Reading the interface of a nanobody against a DfrB dihydrofolate reductase

The target is a DfrB family trimethoprim-resistant dihydrofolate reductase from Hyphomicrobiales, an enzyme type that lets bacteria keep making reduced folate despite the drug trimethoprim.
Target sequence: MAILSALSAAGYAIEAPHKFRILDRVTKISGSSWTGRVVGFYSTKLTPTGYCVESENEPGSVQIYPEAALRTCDGGANG
The binder is a nanobody of 117 residues, numbered here simply by position along the chain.
Starting binder sequence: QVQLVESGGGLVQSGDSLRLSCTASGRISEFNELGWYRQAPGKRRELVADIIDGISADYADSVKGRFTISRDNTKDTVYLQMNSLKPEDTAVYYCNAQNYLKGLDYWGKGTQVTVSS

Computed backbone of the complex, before any changes:
């Protein structure tokens, strides 16, 4: 706790929390209709928080997306 | 700040090929999503193809196997190779570039593609 608090005060990000977890069902917010489950993460300078999403319609097919491009597929709960 | 200019559209016959180009006034390597959309008269704009982080490409079902998206970072240009064109591919085609970290979303003015039967 003390070490994490000191690094945060210095402006360092200590592994930013992932909005989505492995096996969360997500979909592309706009553009693509890609929908599936999170199977991994990736990170680049351009995309600090990114997700590997395996298609629910085509197992083994994986697309990558930045965090802001995805939302959960929990729309069925509003039925 | 960044301008996207599409070119390569025109009138072609069914079965023909076209290659669209989208040249950016800035570095396309600064965008984590690059894509092509199209809009036919009276219809909603739809995704045709995108590239995410220069690695992962996705296509609309109606164009899979016929269209290929690519990019050339040295020329700051995104391409759409369109093969086996059909009349239903007739639309204005738009280039899109997004940076989700900075909240940037740029669009070109479009290029007309018309496919006659």
């Amino acid at each position: 706790m003390a070490i994490l608090s000191a690094l945060s005060a210095a402006g360092y990000a200590i592994e930013a929390p992932h909005k989505f977890r492995i096996l969360d069902r997500v979909t592309k917010i706009s553009g693509s209709s890609w929908t599936g489950r999170v199977v991994g993460f990736y990170s680049t300078k351009l995309t600090p928080t990114g997700y590997c999403v395996e298609s629910e319609n085509e197992p083994g097919s994986v697309q990558i997306y930045p965090e802001a491009a995805l939302r959960t597929c929990d729309g069925g709960a509003n039925g | 700040q960044v301008q996207l200019v599409e070119s390569g559209g025109g009138l072609v016959q069914s079965g023909d090929s076209l290659r669209l180009s989208c040249t950016a006034s800035g570095r396309i390597s600064e965008f984590n999503e690059l894509g092509w959309y199209r809009q036919a008269p009276g219809k909603r704009r739809e995704l045709v193809a995108d590239i995410i982080d220069g690695i992962s490409a996705d296509y609309a079902d109606s164009v899979k196997g016929r269209f290929t998206i690519s990019r050339d970072n040295t020329k700051d240009t995104v391409y759409l190779q369109m093969n086996s064109l059909k009349p239903e591919d007739t639309a204005v085609y738009y280039c899109n570039a997004q940076n989700y970290l900075k909240g940037l979303d740029y669009w070109g003015k479009g290029t007309q593609v018309t496919v006659s039967s």

The site on the target combines a charged residue, K28, with polar S32, Y42, T47 and Q63, and a less polar surface formed by L46, I64, P66, A68 and A69. In the starting model, the binder's CDR1 reaches K28, L46, T47 and P66, its CDR2 lies along S32, Y42 and Q63 to Y65, and its CDR3 covers P66, A68 and A69. All structures and outcomes here are computed by a prediction model; nobody has measured binding in the laboratory. Each round alters the parent sequence, meaning the best design so far, and a change is carried forward only if it is predicted to improve on that parent.

The first round makes the replacement D58N/Y100M. In the parent sequence, the binder's D58 (CDR2) hydrogen-bonds to the target's S32 and packs against W34, while Y100 (CDR3) lies against P66, A68 and A69. What happens when the acid becomes an amide and the aromatic ring a flexible thioether chain? Predicted binding is greatly reduced, and the model no longer places the binder reliably, so there are no new contacts to read. Losing the aromatic ring may contribute, but the pair doesn't show which change matters. The parent sequence stays.

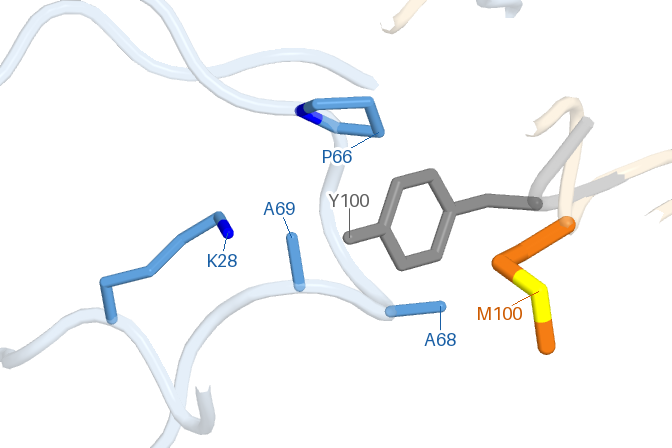
Close-up of Y100M laid onto the earlier design's pose, with the old side chain gray, the new one orange, and target residues K28, P66, A68 and A69 blue. Here and below, any dashes link polar atoms that lie close in one sampled model; the text counts only contacts that most of the models share.

Next comes D53E, a replacement that keeps the negative charge and lengthens the side chain. The binder's D53, in CDR2, hydrogen-bonds to the target's Y42 and T47 and also packs on Y42. Can a longer acid do the same job? It is predicted to bind much more weakly, without a dependable pose. The likely problem is size, since the charge is the same. The parent sequence is unchanged.

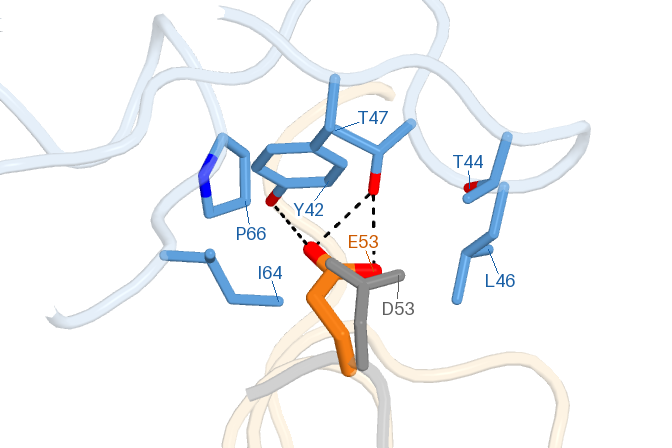
Close-up of D53E, with target residues Y42, T44, L46, T47, I64 and P66 drawn.

What if Y100 becomes acidic, in the single replacement Y100E? The tyrosine still covers the target's P66, A68 and A69 from CDR3. This change is predicted to weaken binding severely, and again no trustworthy arrangement emerges. A charged, non-aromatic side chain is probably a poor substitute beside proline and alanine. The parent sequence carries on as before.

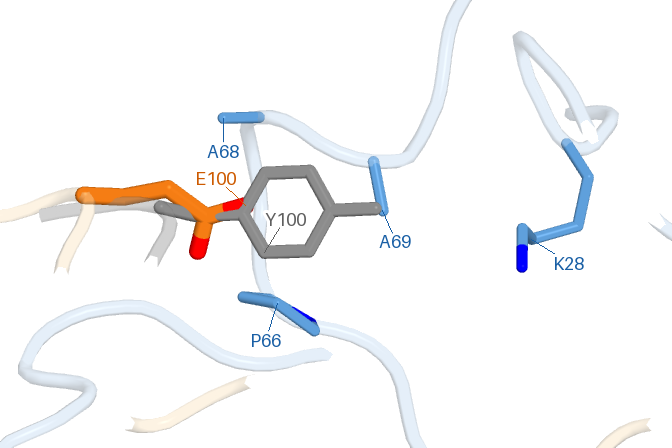
Close-up of Y100E, with target residues K28, P66, A68 and A69 drawn.

The next round is N32H/D58N. The binder's N32, in CDR1, packs on the target's L46 and P66 and hydrogen-bonds to T47; D58 hydrogen-bonds to S32 and packs on W34. How does the interface respond to a ring at 32 and a neutral amide at 58? The modelled interaction gets stronger, and both replacements enter the parent sequence. H32 keeps its packing and hydrogen-bonds to the backbone of L46, while N58 packs on S32 and hydrogen-bonds to Q63 and Y65. Nearby, the binder's D50 gains a salt bridge with K28 and hydrogen bonds to S32. An amide may suit the polar surroundings of 58, but the two changes can't be credited separately.

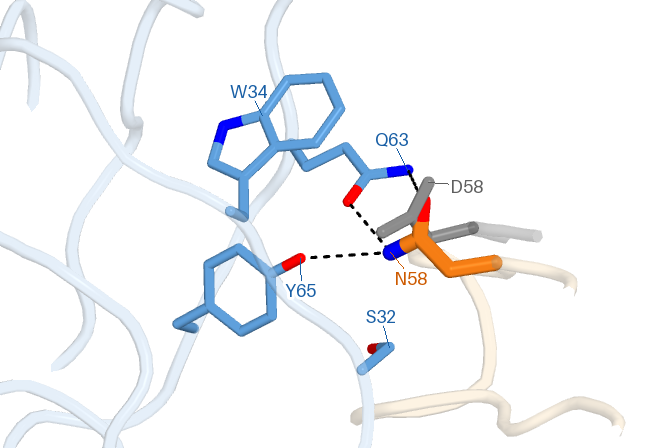
Close-up of D58N, with target residues S32, W34, Q63 and Y65 drawn.

Now consider H32I/I52Y. H32 has the L46 contacts just described and touches P66; the binder's I52, in CDR2, packs on the target's K28, Y65 and P66. Would an aliphatic chain at 32 and a large phenol at 52 fit? Predicted binding falls sharply, and the model finds no convincing pose. Isoleucine can't replace the histidine's side-chain hydrogen bond, and tyrosine is much bulkier than isoleucine, so either change could be to blame. Neither is kept.

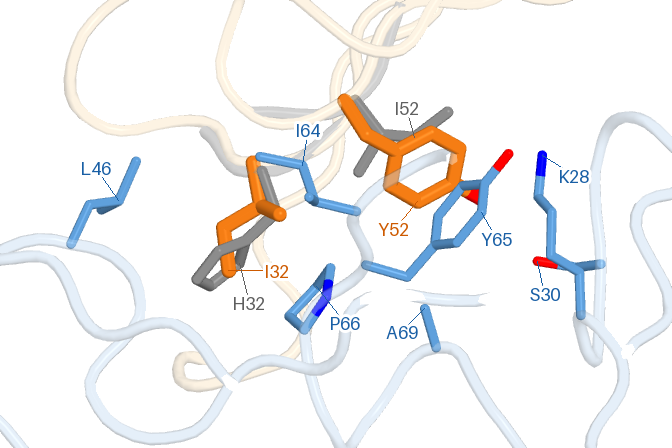
Close-up of H32I and I52Y, with target residues K28, S30, L46, I64, Y65, P66 and A69 drawn.

The replacement N58L tests position 58 by itself. The asparagine packs on the target's S32 and hydrogen-bonds to Q63 and Y65. Is a greasy side chain of similar size as good here? It is predicted to bind more weakly, a clear loss though not a collapse. L58 packs on W34 instead, and the binder's D50 loses its salt bridge with K28. The simplest inference is that leucine has no polar group to replace the amide's hydrogen bonds. N58 remains in the parent sequence.

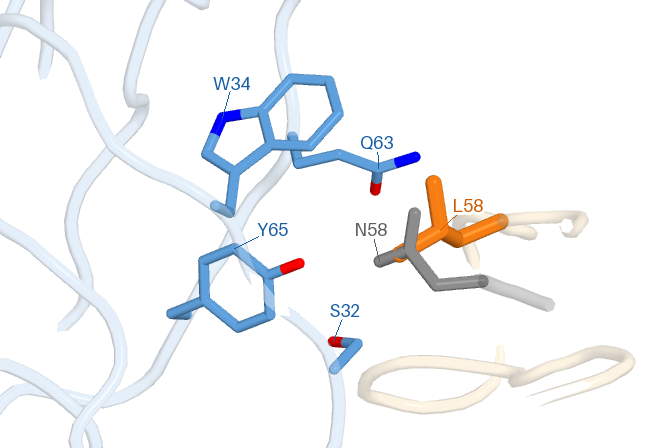
Close-up of N58L, with target residues S32, W34, Q63 and Y65 drawn.

What does D50H do? The binder's D50, in CDR2, forms a salt bridge with the target's K28, hydrogen-bonds to S32 and its backbone, and packs on S32. The replacement gives up the acid for a polar ring. Predicted binding is improved, and H50 joins the parent sequence. H50 now hydrogen-bonds to and packs on Y65, while the binder's Y37 gains contacts with G31 and the backbone of S32. A ring that is both polar and aromatic plausibly suits a tyrosine neighbor, even at the cost of the salt bridge.

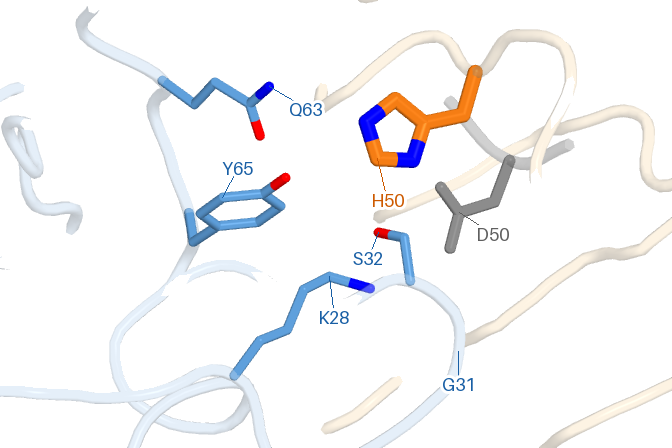
Close-up of D50H, with target residues K28, G31, S32, Q63 and Y65 drawn.

Two conservative changes come together in I52L/I55V. In the parent sequence, I52 packs on the target's I64 and Y65, and I55, also in CDR2, packs on Y42 and I64. Does swapping one aliphatic shape for another matter? The predicted loss is large. L52 still packs on I64 and Y65 and adds Q63, but V55 has only a faint contact with I64, and H50 loses its contacts with Y65. Valine's smaller size may leave the surface less well covered, though the pair hides each change's share. Both isoleucines stay.

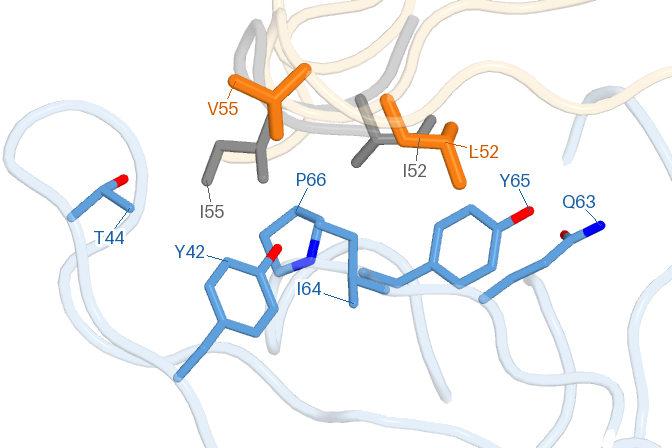
Close-up of I52L and I55V, with target residues Y42, T44, Q63, I64, Y65 and P66 drawn.

Y100V returns to CDR3. In this parent sequence, Y100 hydrogen-bonds to the target's K28 and packs on I29, A68 and A69. How much can a small aliphatic side chain hold on to? Very little: the modelled interaction gets far weaker. V100 packs only on A68, and the binder's Q98 loses its hydrogen bond to S30. Valine lacks both the ring and the hydroxyl, which probably explains much of the drop. Y100 is retained.

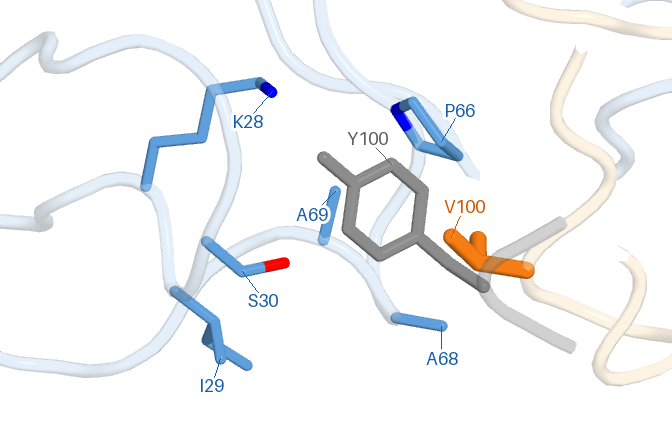
Close-up of Y100V, with target residues K28, I29, S30, P66, A68 and A69 drawn.

With H50I, the polar ring that hydrogen-bonds to and packs on the target's Y65 becomes a branched aliphatic chain. Is contact with Y65 possible without polarity? The change is predicted to weaken binding by a wide margin. I50 only grazes K28, S32 and Y65, even though S56 and A57 elsewhere in the binder's CDR2 gain hydrogen bonds to Q63. Isoleucine can't form the side-chain hydrogen bond that histidine makes, a likely part of the loss. H50 stays.

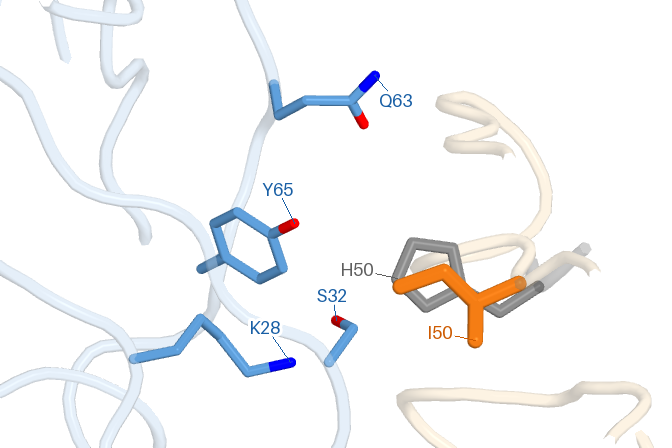
Close-up of H50I, with target residues K28, S32, Q63 and Y65 drawn.

The replacement I52T/Y100F trims a side chain at one position and removes a hydroxyl at the other. I52 packs on the target's I64 and Y65; Y100 hydrogen-bonds to K28 and packs on I29, A68 and A69. Is the remaining packing enough? Binding is predicted to be much weaker. T52 still touches I64 and Y65, and F100 keeps all its packing but not the bond to K28. The missing hydroxyl is a reasonable suspect, but threonine's smaller, more polar side chain may also contribute. The parent sequence doesn't change.

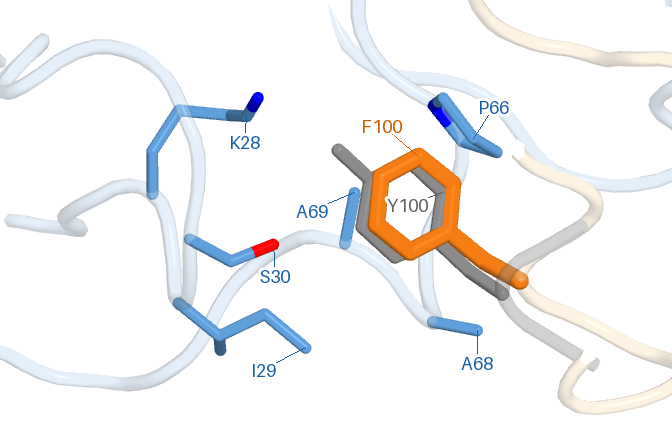
Close-up of Y100F, with target residues K28, I29, S30, P66, A68 and A69 drawn.

What about F31I/I52E? The binder's F31, in CDR1, makes only slight contact with the target's L46, whereas I52 packs on I64 and Y65. One replacement removes a ring, the other introduces a charge. Predicted binding drops heavily, and the pose can't be trusted. A negative charge is a doubtful match for the nonpolar side chain of I64, but F31I was changed too, so the cause stays open. Both original residues remain.

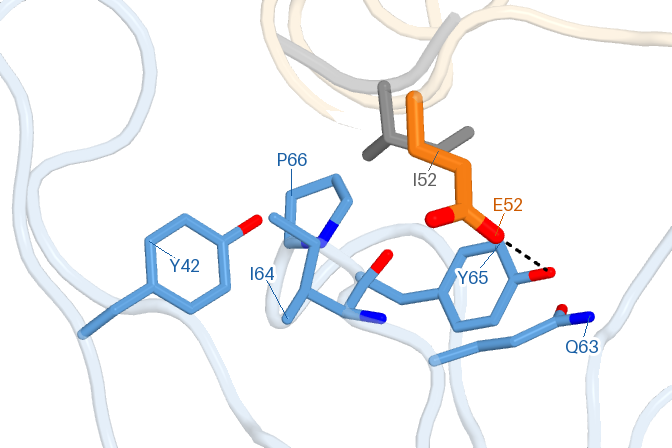
Close-up of I52E, with target residues Y42, Q63, I64, Y65 and P66 drawn.

D53E is now tried in the improved parent sequence, where D53 hydrogen-bonds to the target's Y42 and T47. Does the new setting make room for glutamate? It doesn't: the modelled interaction again becomes much weaker. This time the contacts are readable. E53 keeps a hydrogen bond to T47, trades Y42 for T44, and packs on L46. With the charge unchanged, the extra length is the likeliest reason the pattern shifts. D53 stays.

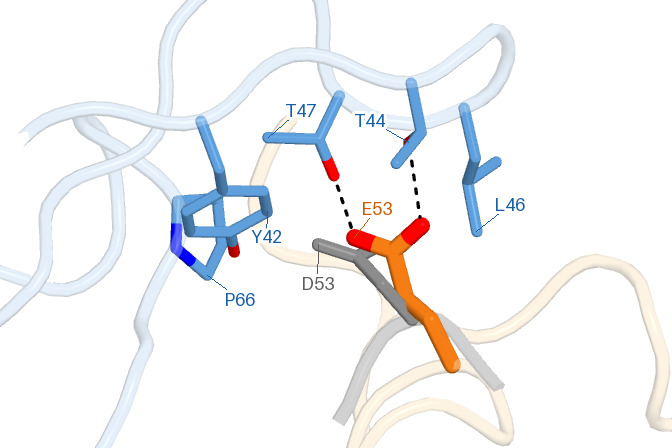
Close-up of D53E, with target residues Y42, T44, L46, T47 and P66 drawn.

F31G strips the side chain from a CDR1 residue that only lightly meets the target's L46. Can such a marginal contact be given up? The replacement is predicted to bind far more weakly. G31 has no lasting contact, the whole pose moves, and the neighboring H32 loses its packing on L46 and P66. So small a direct contact doesn't explain the size of the effect; glycine's flexibility may disturb the loop. F31 is kept.

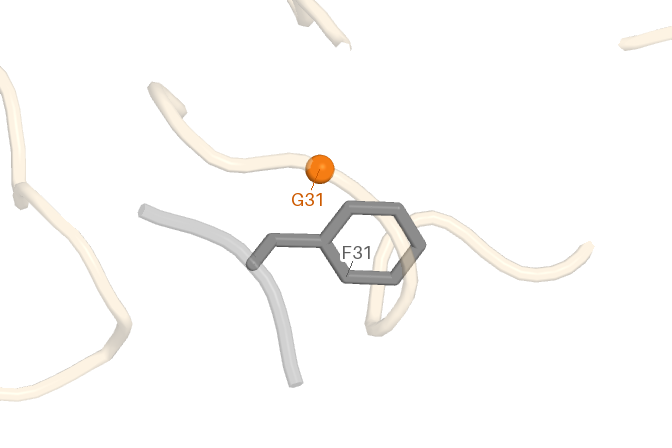
Close-up of F31G, where no target residue is close enough to be drawn.

In D53I/I55V, the acid that hydrogen-bonds to the target's Y42 and T47 turns aliphatic, and the isoleucine that packs on Y42 and I64 loses some bulk. Could nonpolar contact make up for the polar links? Predicted binding is strongly reduced, with no pose worth interpreting. Isoleucine can't supply the side-chain hydrogen bonds of D53, which probably hurts, though V55 may add to the damage. The parent sequence holds.

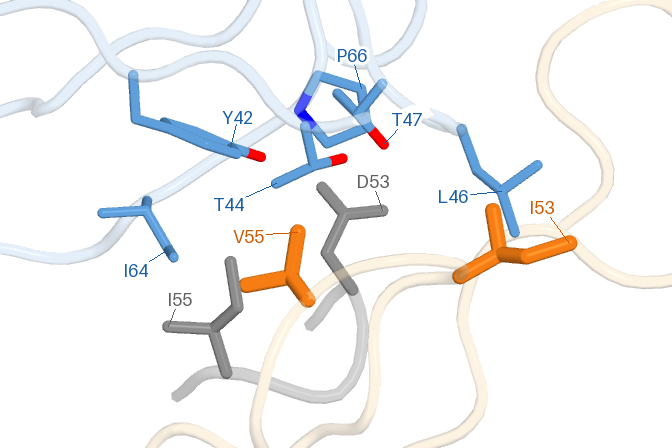
Close-up of D53I and I55V, with target residues Y42, T44, L46, T47, I64 and P66 drawn.

D53P/L101F pairs a rigid residue in CDR2 with a larger, aromatic one in CDR3. D53 has the same links to the target's Y42 and T47, and the binder's L101 packs on A68. Does the added ring offset the lost acid? The prediction is a steep weakening, and the binder's placement is left unresolved. Proline also lacks a side chain able to make D53's hydrogen bonds, but the effect of L101F can't be separated out. Neither change is carried forward.

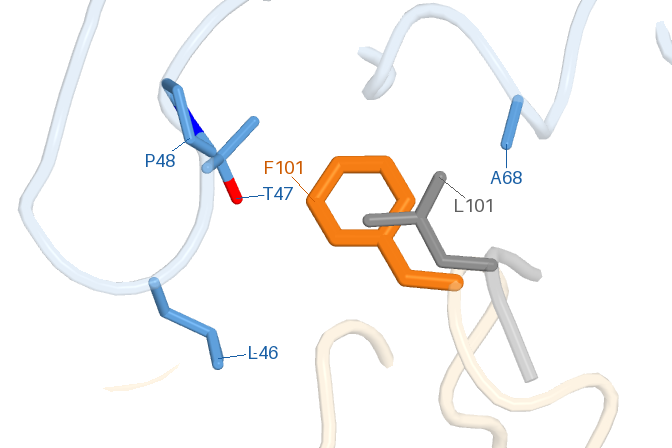
Close-up of L101F, with target residues L46, T47, P48 and A68 drawn.

Finally for CDR2, consider H50Y/I55L. H50 hydrogen-bonds to and packs on the target's Y65, and I55 packs on Y42 and I64. Can another polar ring and another aliphatic chain stand in? Together they are predicted to reduce binding greatly. Y50 keeps both kinds of contact with Y65 and adds S32, while L55 keeps I64 but loses Y42. Since so much contact survives, the contacts don't fully explain the drop; tyrosine's larger size is one possibility. The parent sequence stands.

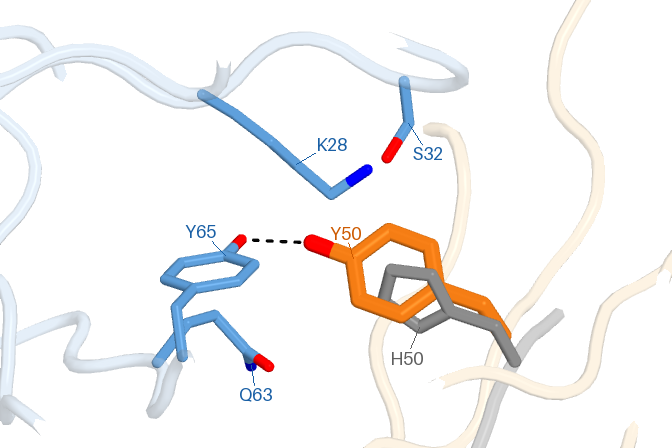
Close-up of H50Y, with target residues K28, S32, Q63 and Y65 drawn.

The best design overall is therefore the starting nanobody with N32H, D58N and D50H. It is predicted to bind far more tightly than the start, although the model is only moderately confident in its interface.
Final binder sequence: QVQLVESGGGLVQSGDSLRLSCTASGRISEFHELGWYRQAPGKRRELVAHIIDGISANYADSVKGRFTISRDNTKDTVYLQMNSLKPEDTAVYYCNAQNYLKGLDYWGKGTQVTVSS

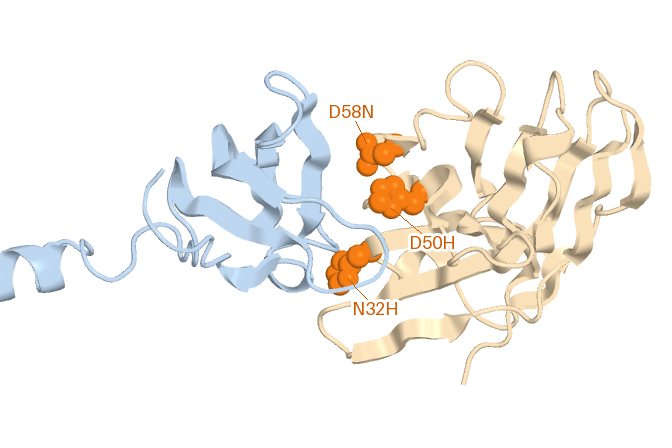
The whole final complex, with the target pale blue, the binder pale orange, and the side chains that differ from the start shown as orange spheres.

For this target, the predictions favor a binder with polar groups at precise points around a compact nonpolar core. Position 100 wants tyrosine, whose ring covers A68 and A69 and whose hydroxyl can reach K28; glutamate and valine each fail alone, and methionine and phenylalanine fail in pairs. Position 53 wants the short acid aspartate for Y42 and T47. Glutamate is predicted to be worse in two different parents, so matching charge isn't enough.

Position 50 favors histidine beside Y65, over aspartate and isoleucine in single tests and, less certainly, over tyrosine. Position 58 favors asparagine over leucine near S32 and Q63; its advantage over aspartate was seen only together with N32H, so histidine at 32, beside L46 and P66, carries the same doubt. Isoleucine at 52 and 55 covers I64 and its neighbors, and every substitute tried did worse, but always alongside another change. F31 is best left alone despite its slight contact, and E33, never varied, keeps a modelled salt bridge with K28. What to avoid is extra length at 53, lost polarity at 50 or 58, a lost ring at 100, and the assumption that a residue with few contacts is free to change.